# Interface chemistry of a minibinder for a methyltransferase domain-containing protein

The target is a methyltransferase domain-containing protein from Pseudomonadota.

Target sequence: MPPPEVHLKLTVPAPWITRFAALIRPGGAVLDVACGGGRHARWLVARGFALTLVDRDTDAVADLADRAEIVTADLEDGAPWPFAGRTFDAVMVTNYLHRPLFGPLVDAVAPGGVLLYQTFMLGNERFARPRNPDHLLRPGELLEAIAGRGLQVVAFQQGQQVSDSGQGQAVVQALCACRTDQPVALPPTDPPTEPSPGPPVTGSPN

Starting minibinder sequence: MRLLTKEEQEKYADELGYDFLEALEDLSEDGNVKVTKEQLFELYEIYDEMWDKLQPSDGGNYNKPYVKRMLEVMNR

Backbone model:
């Protein structure tokens, strides 16, 4: 039996990831940076993508060893980037910030590939962890991090939202950017799909 | 020192963070957190140190040494 673990269990993929996964080349190579319990990797493996996962502790994704490449590495200990010379059709970072990695992360995006990044920003400290400014993006910081580096911004948002657990509030910044100079086909938004006479009202269950 | 009631623990939620109290529920066998006030604040400091040092990414990331320390406090 696996050992007991403490975490806020996030088993549902972030909507940012599921929305923009449509931009990843079918069957493409995907790097999940600081993958945690693997909620995004599991969702993508099930959809035929080739996953590489990296975290300092990969015990929570050990069950994926026969279906994904798992790399145990501390990305903050000064060692070289583990994926030097490799590129991916998608590079994903969720709930993780280490500014020295911005260069390697951008460089890891293949031609036609996508960077998907969502994490906490200044203002989050009023509600929950992280509260350390070293782990909180400044307003617009992801746009600054990719500027002039061959990525076209597809979508960007920042602000206060219901937390991933559904139990509180978080302040987040999210970016979708592609390595292309061509127009990107935007994925559809999730329209109301109920067959009822009208749209749901506030507080109505679906 | 006496054990805090659930109501008393929730009273501290605004000061300590609801995310911290959710983490304590995950540590407990049945979600019933049985701690004194002194234990609660000691757990808070371990939890805060973990987040400061490790950035438990994507909410599913674990750090076994911090978990071990927290369980030791809870089982005292």
């Amino acid at each position: 039996m696996p050992p007991p673990e403490v975490h806020l269990k996030l088993t549902v993929p972030a909507p940012w990831i599921t929305r923009f996964a449509a931009l990843i080349r079918p069957g493409g190579a995907v790097l999940d940076v600081a993958c945690g319990g693997g909620r995004h990797a599991r969702w993508l493996v099930a959809r035929g993508f080739a996953l590489t996962l990296v975290d300092r502790d990969t015990d929570a994704v050990a069950d994926l060893a026969d279906r994904a490449e798992i790399v145990t590495a501390d990305l903050e200990d000064g060692a070289p980037w583990p994926f030097a010379g490799r590129t991916f059709d998608a590079v994903m970072v969720t709930n993780y910030l280490h500014r020295p990695l911005f260069g390697p992360l951008v460089d890891a995006v293949a031609p036609g590939g996508v960077l998907l990044y969502q994490t906490f920003m200044l203002g989050n400290e009023r509600f929950a962890r992280p509260r350390n400014p070293d782990h909180l993006l400044r307003p617009g910081e992801l746009l600054e991090a990719i500027a002039g580096r061959g990525l076209q911004v597809v979508a960007f948002q920042q602000g206060q939202q219901v937390s991933d657990s559904g139990q509180g509030q978080a302040v987040v910044q999210a970016l979708c950017a592609c390595r292309t100079d061509q127009p990107v086909a935007l994925p559809p938004t999730d329209p109301p799909t109920e067959p009822s006479p009208g749209p749901p009202v506030t507080g109505s269950p679906n | 020192m006496r054990l805090l009631t659930k109501e008393e623990q929730e009273k501290y939620a605004d000061e300590l963070g609801y995310d911290f109290l959710e983490a304590l529920e995950d540590l407990s066998e049945d979600g019933n957190v049985k701690v004194t006030k002194e234990q609660l604040f000691e757990l808070y400091e371990i939890y805060d140190e973990m987040w400061d040092k490790l950035q438990p990414s994507d909410g599913g990331n674990y750090n076994k040494p911090y978990v071990k320390r927290m369980l030791e406090v809870m089982n005292r």

All structures and effects described here come from comparing computed predictions, and none has been measured.

## The helical face and its adjoining loop

If the starting binder takes on p.Leu27Val/p.Tyr47Trp/p.Asp48Tyr/p.Gly60Leu, its engagement with the target is predicted to be impaired. In binder helix 3, Asp48 forms salt bridges with target Arg129 and Arg131, which a neutral tyrosine cannot replace. The shorter Val27 lets go of target Val6, while Trp47 stays against target Arg129 and Leu60 meets target Gly36. The binder also shifts, exchanging several other contacts. Lost charge pairing is a plausible cause, though no edit is isolated. The starting design remains the parent, the best design so far and the basis for further edits.

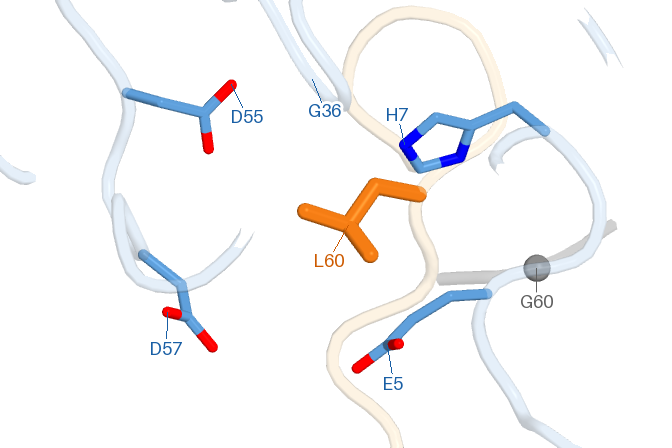
The p.Gly60Leu site near target Gly36, Asp55 and Asp57, with the old binder laid onto the new pose, the old side chain gray, the new one orange and target residues blue. The close-ups each come from a single predicted structure, whose polar contacts are dashed; only those that persist from model to model count as bonds in the text.

The predicted affinity of p.Phe20Tyr/p.Tyr44Trp sinks below that of the parent. Binder Phe20 only grazes target Arg129, whereas Tyr44 rests against that arginine and hydrogen bonds to both it and target Arg131. The design cannot be placed reliably, so its new contacts are unknown. Tryptophan is bulkier than tyrosine and lacks its hydroxyl, which may suit this polar site poorly.

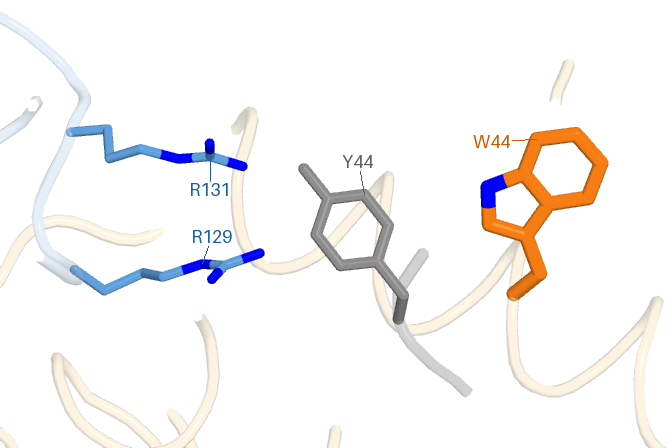
The p.Tyr44Trp edit, laid onto the parent's pose, beside target Arg129 and Arg131.

Next to the parent, the p.Asp19Trp/p.Tyr44Glu design is expected to bind worse. Asp19, in binder helix 2, lies against target Ala128 and holds target Arg129 through both a salt bridge and a hydrogen bond to its backbone. Tryptophan removes the carboxylate suited to these bonds, while Glu44 introduces one on helix 3. With no dependable pose for the design, the two effects cannot be separated.

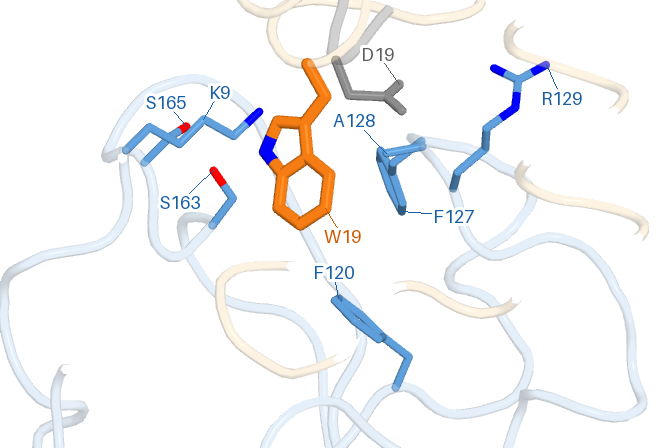
The p.Asp19Trp site with target Phe127, Ala128 and Arg129.

What p.Leu16Ala/p.Tyr62Phe does to modelled binding, relative to the parent, is reduce it sharply. Leu16, in binder helix 1, hydrogen bonds to target Arg129 through its backbone, and loop residue Tyr62 merely brushes target Asp57. Alanine could keep a backbone bond, so these contacts do not explain why no reliable complex emerges. The leucine side chain may instead help support the binder's own fold.

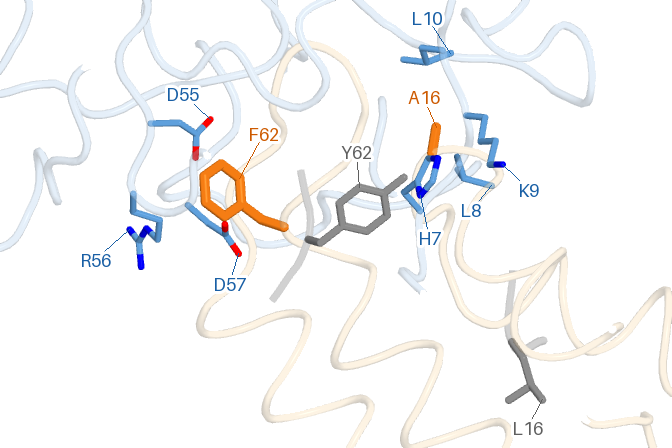
The p.Leu16Ala/p.Tyr62Phe edits, laid onto the parent's pose, with target His7 to Leu10 and Asp55 to Asp57.

In predicted binding, p.Asp58Leu greatly underperforms the parent. Asp58 sits in the binder loop after helix 3 and forms a salt bridge with target Arg39. Leucine has a similar branched shape but neither charge nor side-chain hydrogen bonding, and the design has no trustworthy pose. Because this edit stands alone, it suggests that the site depends on the carboxylate.

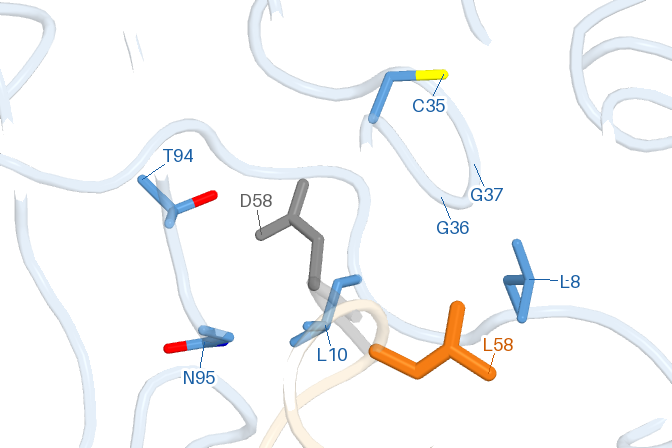
The p.Asp58Leu site among target Cys35, Gly36, Gly37, Thr94 and Asn95.

## Along helices 2 and 3

If the binder takes on p.Met1Glu/p.Tyr18Trp/p.Tyr44Glu/p.Tyr47Phe, its engagement is predicted to be enhanced, and this design becomes the parent. Binder Glu44 replaces the tyrosine's hydrogen bonds with salt bridges to target Arg129 and Arg131, while Phe47 keeps a ring against Arg129. The larger Trp18 covers target Gly168 as well as Gln167, and binder residue 1 makes no lasting contact in either form. Better charge pairing and broader packing may both contribute. Since Glu44 is accommodated here, Trp19 becomes the likelier culprit in the earlier p.Asp19Trp/p.Tyr44Glu design.

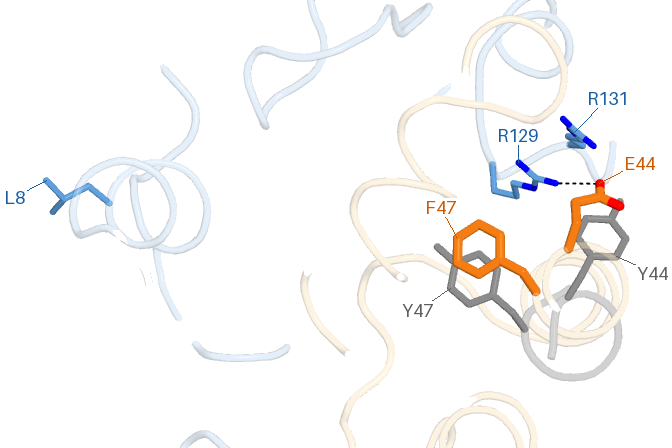
The p.Tyr44Glu/p.Tyr47Phe edits with target Leu8, Arg129 and Arg131.

The computed affinity of p.Phe47Glu falls far below that of the new parent. Binder Phe47 lies against target Arg129, and its replacement leaves no convincing pose. Another acid might seem a natural partner for arginine, but binder Asp19, Glu44 and Asp48 already surround this one. The edit probably crowds like charges together while removing a flat surface on which the arginine can rest.

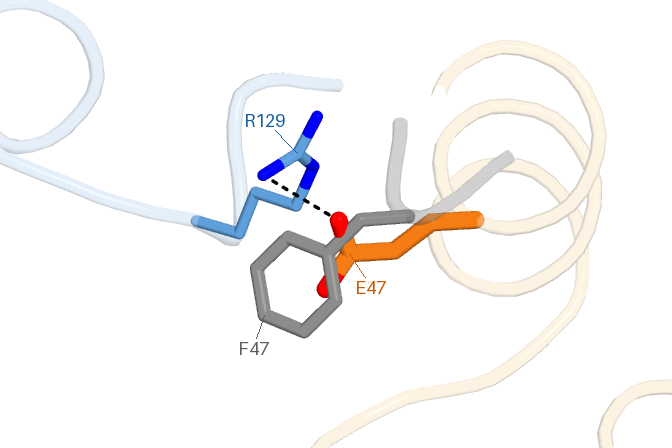
The p.Phe47Glu site beside target Arg129.

Next to the parent, p.Asp26Tyr is predicted to bind better, and the edit is carried forward. Asp26, in binder helix 2, has no persistent partner, whereas tyrosine reaches target Val6, His7 and Lys9. The pose adjusts: binder Gln55 and Ser57 gain hydrogen bonds to target Glu76 and Asp55, respectively, and Trp51 meets target Pro130. In exchange, binder Pro56 leaves target Phe120 and Pro130, and Asp58 loses a salt bridge to target Arg56. The benefit plausibly comes from the ring's new packing, although the repositioning may share in it.

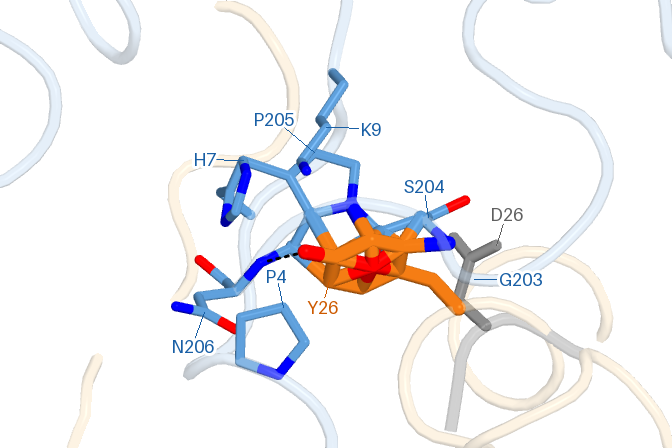
The p.Asp26Tyr site with target Pro4, His7, Lys9 and Gly203 to Asn206.

The modelled effect of p.Asp19Glu/p.Glu29Asn is to reduce binding greatly relative to the parent. Binder Glu19 retains the aspartate's contacts with target Ala128 and Arg129, and loop residue 29 has no stable contact before or after. The contacts therefore leave the loss unexplained, and even these conservative edits prove costly as a pair.

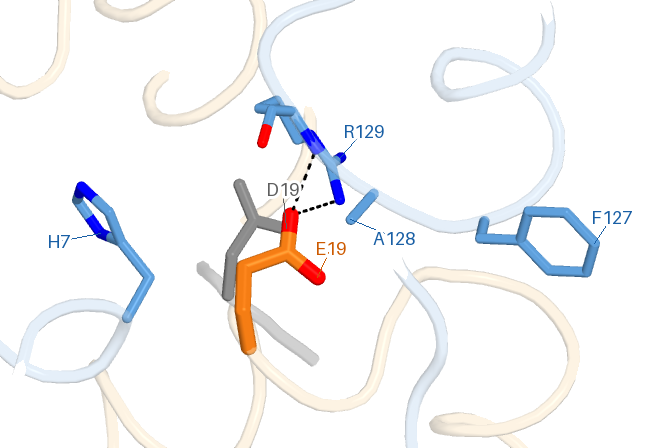
The p.Asp19Glu site with target His7, Phe127, Ala128 and Arg129.

The expected binding of p.Gly17Gln/p.Asp19His/p.Tyr26Leu/p.Asn63Asp falls far short of the parent's. Histidine removes an acid that pairs with target Arg129, and leucine removes the ring lying on target Val6, His7 and Lys9. In the parent's loops, Gly17 only skims target Phe127, Arg129 and Arg131, and Asn63 skims target Arg56. The helix 2 edits are the more obvious suspects, but the design has no reliable placement and any of its edits could contribute.

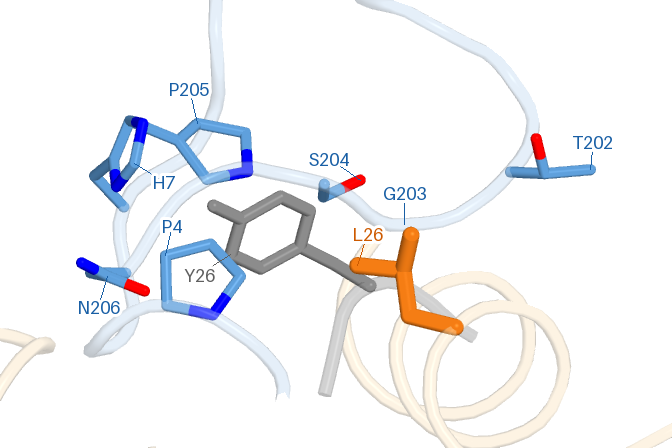
The p.Tyr26Leu edit, laid onto the parent's pose, near target Pro4, His7 and Thr202 to Asn206.

If the binder takes on p.Tyr26Asp/p.Asn63Pro, its engagement is predicted to be severely impaired. Restoring Asp26 withdraws the ring from the target's N-terminal segment, while proline constrains the binder loop near target Arg56. No credible pose results. An earlier parent does adopt a pose with Asp26, so the proline probably adds a penalty of its own.

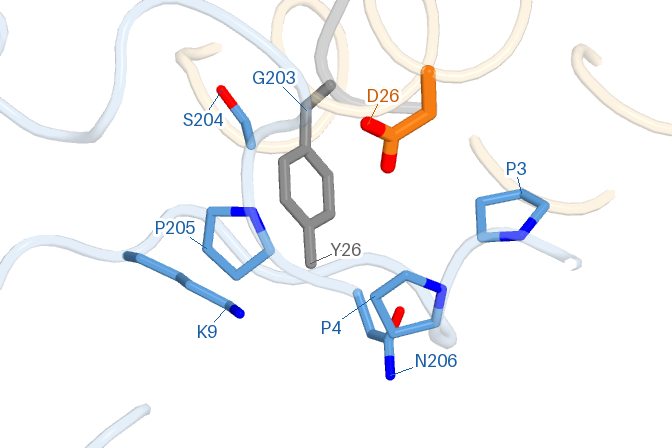
The p.Tyr26Asp edit, laid onto the parent's pose, near target Pro3, Pro4, Lys9 and Gly203 to Asn206.

## The loop after helix 3 and its surroundings

The predicted affinity of p.Asp58Pro sinks far below that of the parent. Here binder Asp58 pairs with target Arg39, rests on Thr94, hydrogen bonds to Asn95 and shares a main-chain hydrogen bond with Ala34. Proline has neither a carboxylate nor a backbone amide hydrogen, and keeps none of these contacts. The binder shifts, drawing Tyr26 off target Val6 and Lys9 and Ser57 off target Ala34. As with leucine, losing the aspartate appears expensive, despite its proximity to the like charge of target Asp164.

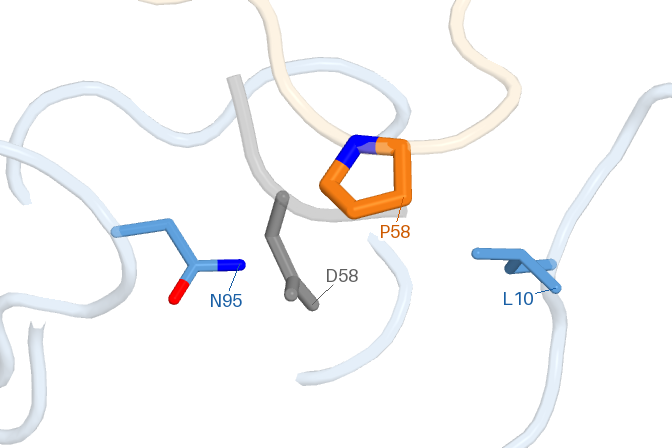
The p.Asp58Pro site near target Leu10 and Asn95, with the old binder laid onto the new pose.

Compared with the parent, p.Glu25Gln/p.Leu54His binds better in the prediction and becomes the new parent. Binder Leu54 leans against target Arg56, whereas His54 makes a backbone hydrogen bond to it. Binder residue 25 has no lasting contact in either form. Meanwhile, Tyr26 parts from target His7 and Gln55 loses its bond to target Glu76. The new hydrogen bond may help, as may removing a negative charge from an acidic helix, but neither edit can be credited alone.

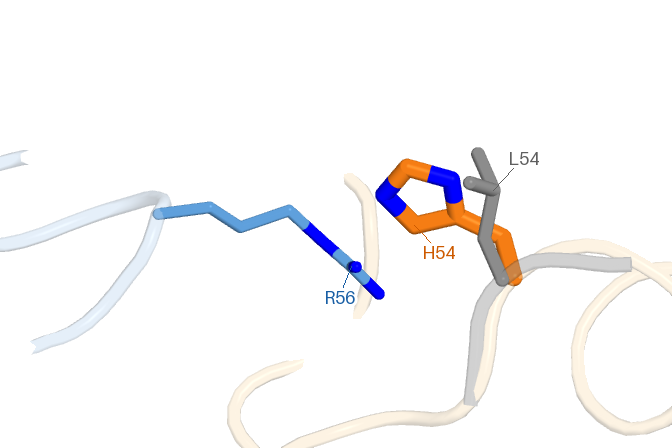
The p.Leu54His site beside target Arg56.

What p.Trp51Tyr/p.Ser57Ile does to computed binding is reduce it relative to this parent. Binder Tyr51 still lies against target Arg129 and Pro130, albeit with a smaller ring. Ser57 fits against target Ala34 and hydrogen bonds to target Asp55, but isoleucine only grazes them. The pose moves, and binder Asp52 gains a backbone bond to target Asn132. A bulky, nonpolar residue probably suits the serine's site poorly, though Tyr51 may also carry a cost.

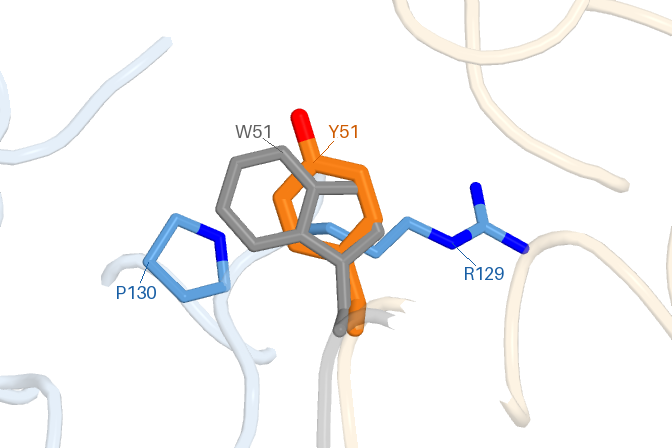
The p.Trp51Tyr site with target Arg129 and Pro130.

The p.Phe20Leu/p.Ala23Glu/p.Asp52Leu/p.Tyr62Gln design underperforms the parent in predicted binding. Binder Glu23 gains a salt bridge to target Lys9, Tyr26 and Gln55 add contacts, and Leu20 and Gln62 touch the target only lightly. However, Leu52 gives up the aspartate's hydrogen bond to target Asn132, Glu44 loses its bridge to target Arg131, and Asn61 loses its bond to the backbone of target Asp57. These losses seem to outweigh the gains.

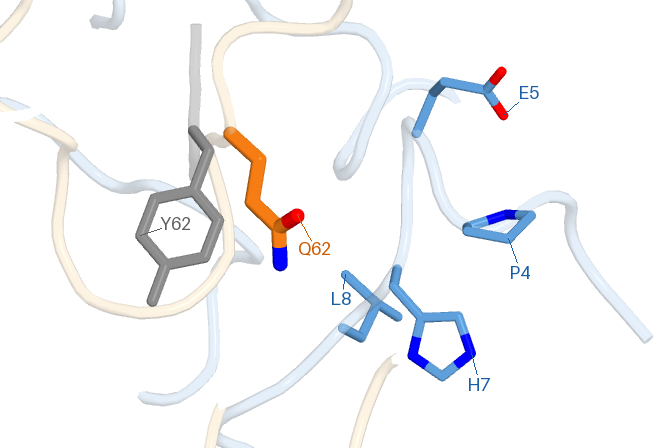
The p.Tyr62Gln site with target Pro4, Glu5, His7 and Leu8.

If the binder takes on p.Leu16Val/p.Phe47Tyr/p.Pro56Leu/p.Asn61Gln, its engagement is expected to be impaired. Val16 keeps the backbone bonds to target Arg129 and Arg131, Tyr47 stays against Arg129, and binder residue 56 remains peripheral. The clearest change is at binder Asn61, which sits on target Gly36 and bonds to target Asp55 and the Asp57 backbone. Glutamine carries the same amide but holds none of these contacts, suggesting that length matters. Binder Glu44 also loses its bridge to target Arg131, which may contribute.

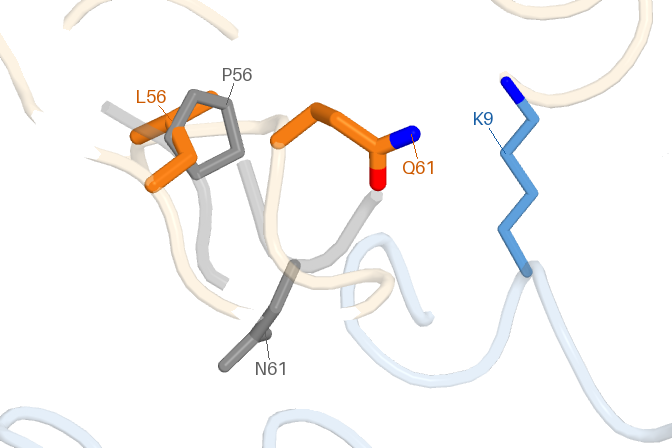
The p.Pro56Leu/p.Asn61Gln edits and target Lys9, with the old binder laid onto the new pose.

The modelled affinity of p.Asn32Lys/p.Phe47Val/p.Asp48Met/p.Tyr62Gln drops far below that of the parent. Binder Asn32 and Tyr62 have no stable target partners, but the helix 3 edits remove both the ring against target Arg129 and an acid bridging Arg129 and Arg131. The design cannot be positioned with confidence. Weaker support for these arginines is a reasonable inference, consistent with the earlier designs lacking either feature.

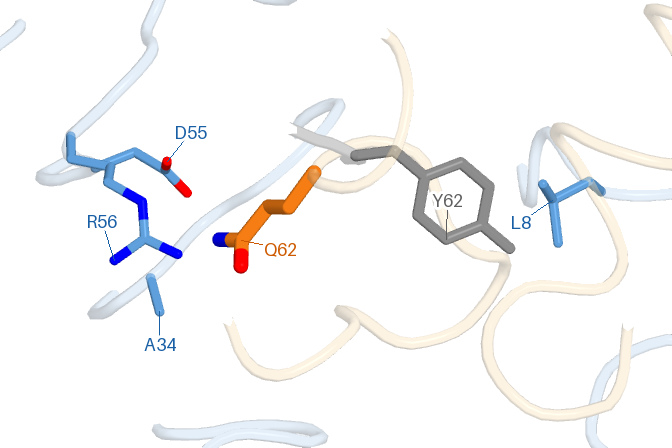
The p.Tyr62Gln edit, laid onto the parent's pose, with target Leu8, Ala34, Asp55 and Arg56.

## The interface as a whole

The best design carries p.Met1Glu/p.Tyr18Trp/p.Glu25Gln/p.Asp26Tyr/p.Tyr44Glu/p.Tyr47Phe/p.Leu54His. It is predicted to bind far better than the starting design, with a confidently modelled interface.

Its sequence is: ERLLTKEEQEKYADELGWDFLEALQYLSEDGNVKVTKEQLFELEEIFDEMWDKHQPSDGGNYNKPYVKRMLEVMNR

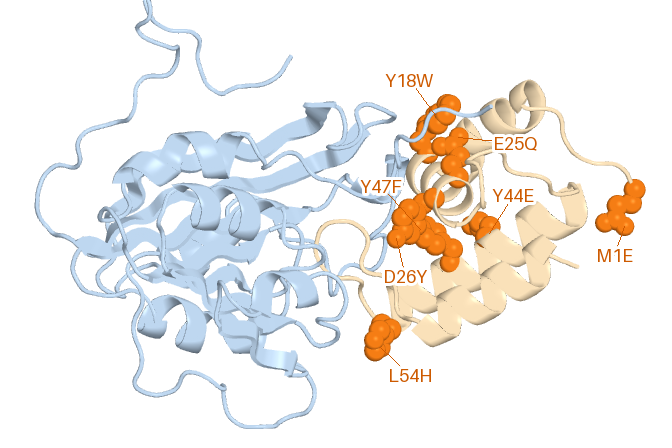
The final complex, with the target pale blue, the binder pale orange and side chains that differ from the start as orange spheres.

The predictions favor a binder that meets target Arg129 and Arg131 with both acids and aromatic rings. Binder Asp19, Glu44 and Asp48 supply the charge, Phe47 and Trp51 the packing surface, and Leu16 backbone hydrogen bonds. They also favor tyrosine at binder position 26, against target Val6 and Lys9. Binder Trp18 and His54 belong to improved designs, although neither is tested alone.

In the binder loop, the predictions favor short polar side chains: Asp58 for target Arg39 and Asn95 and, less certainly, Ser57 and Asn61 for target Asp55. They argue most directly against an acid at binder position 47 and against leucine or proline at 58. The combined edits further caution against replacing binder Asp19 or Asp48, shortening Leu16, enlarging Ser57 or Asn61, and placing proline at position 63.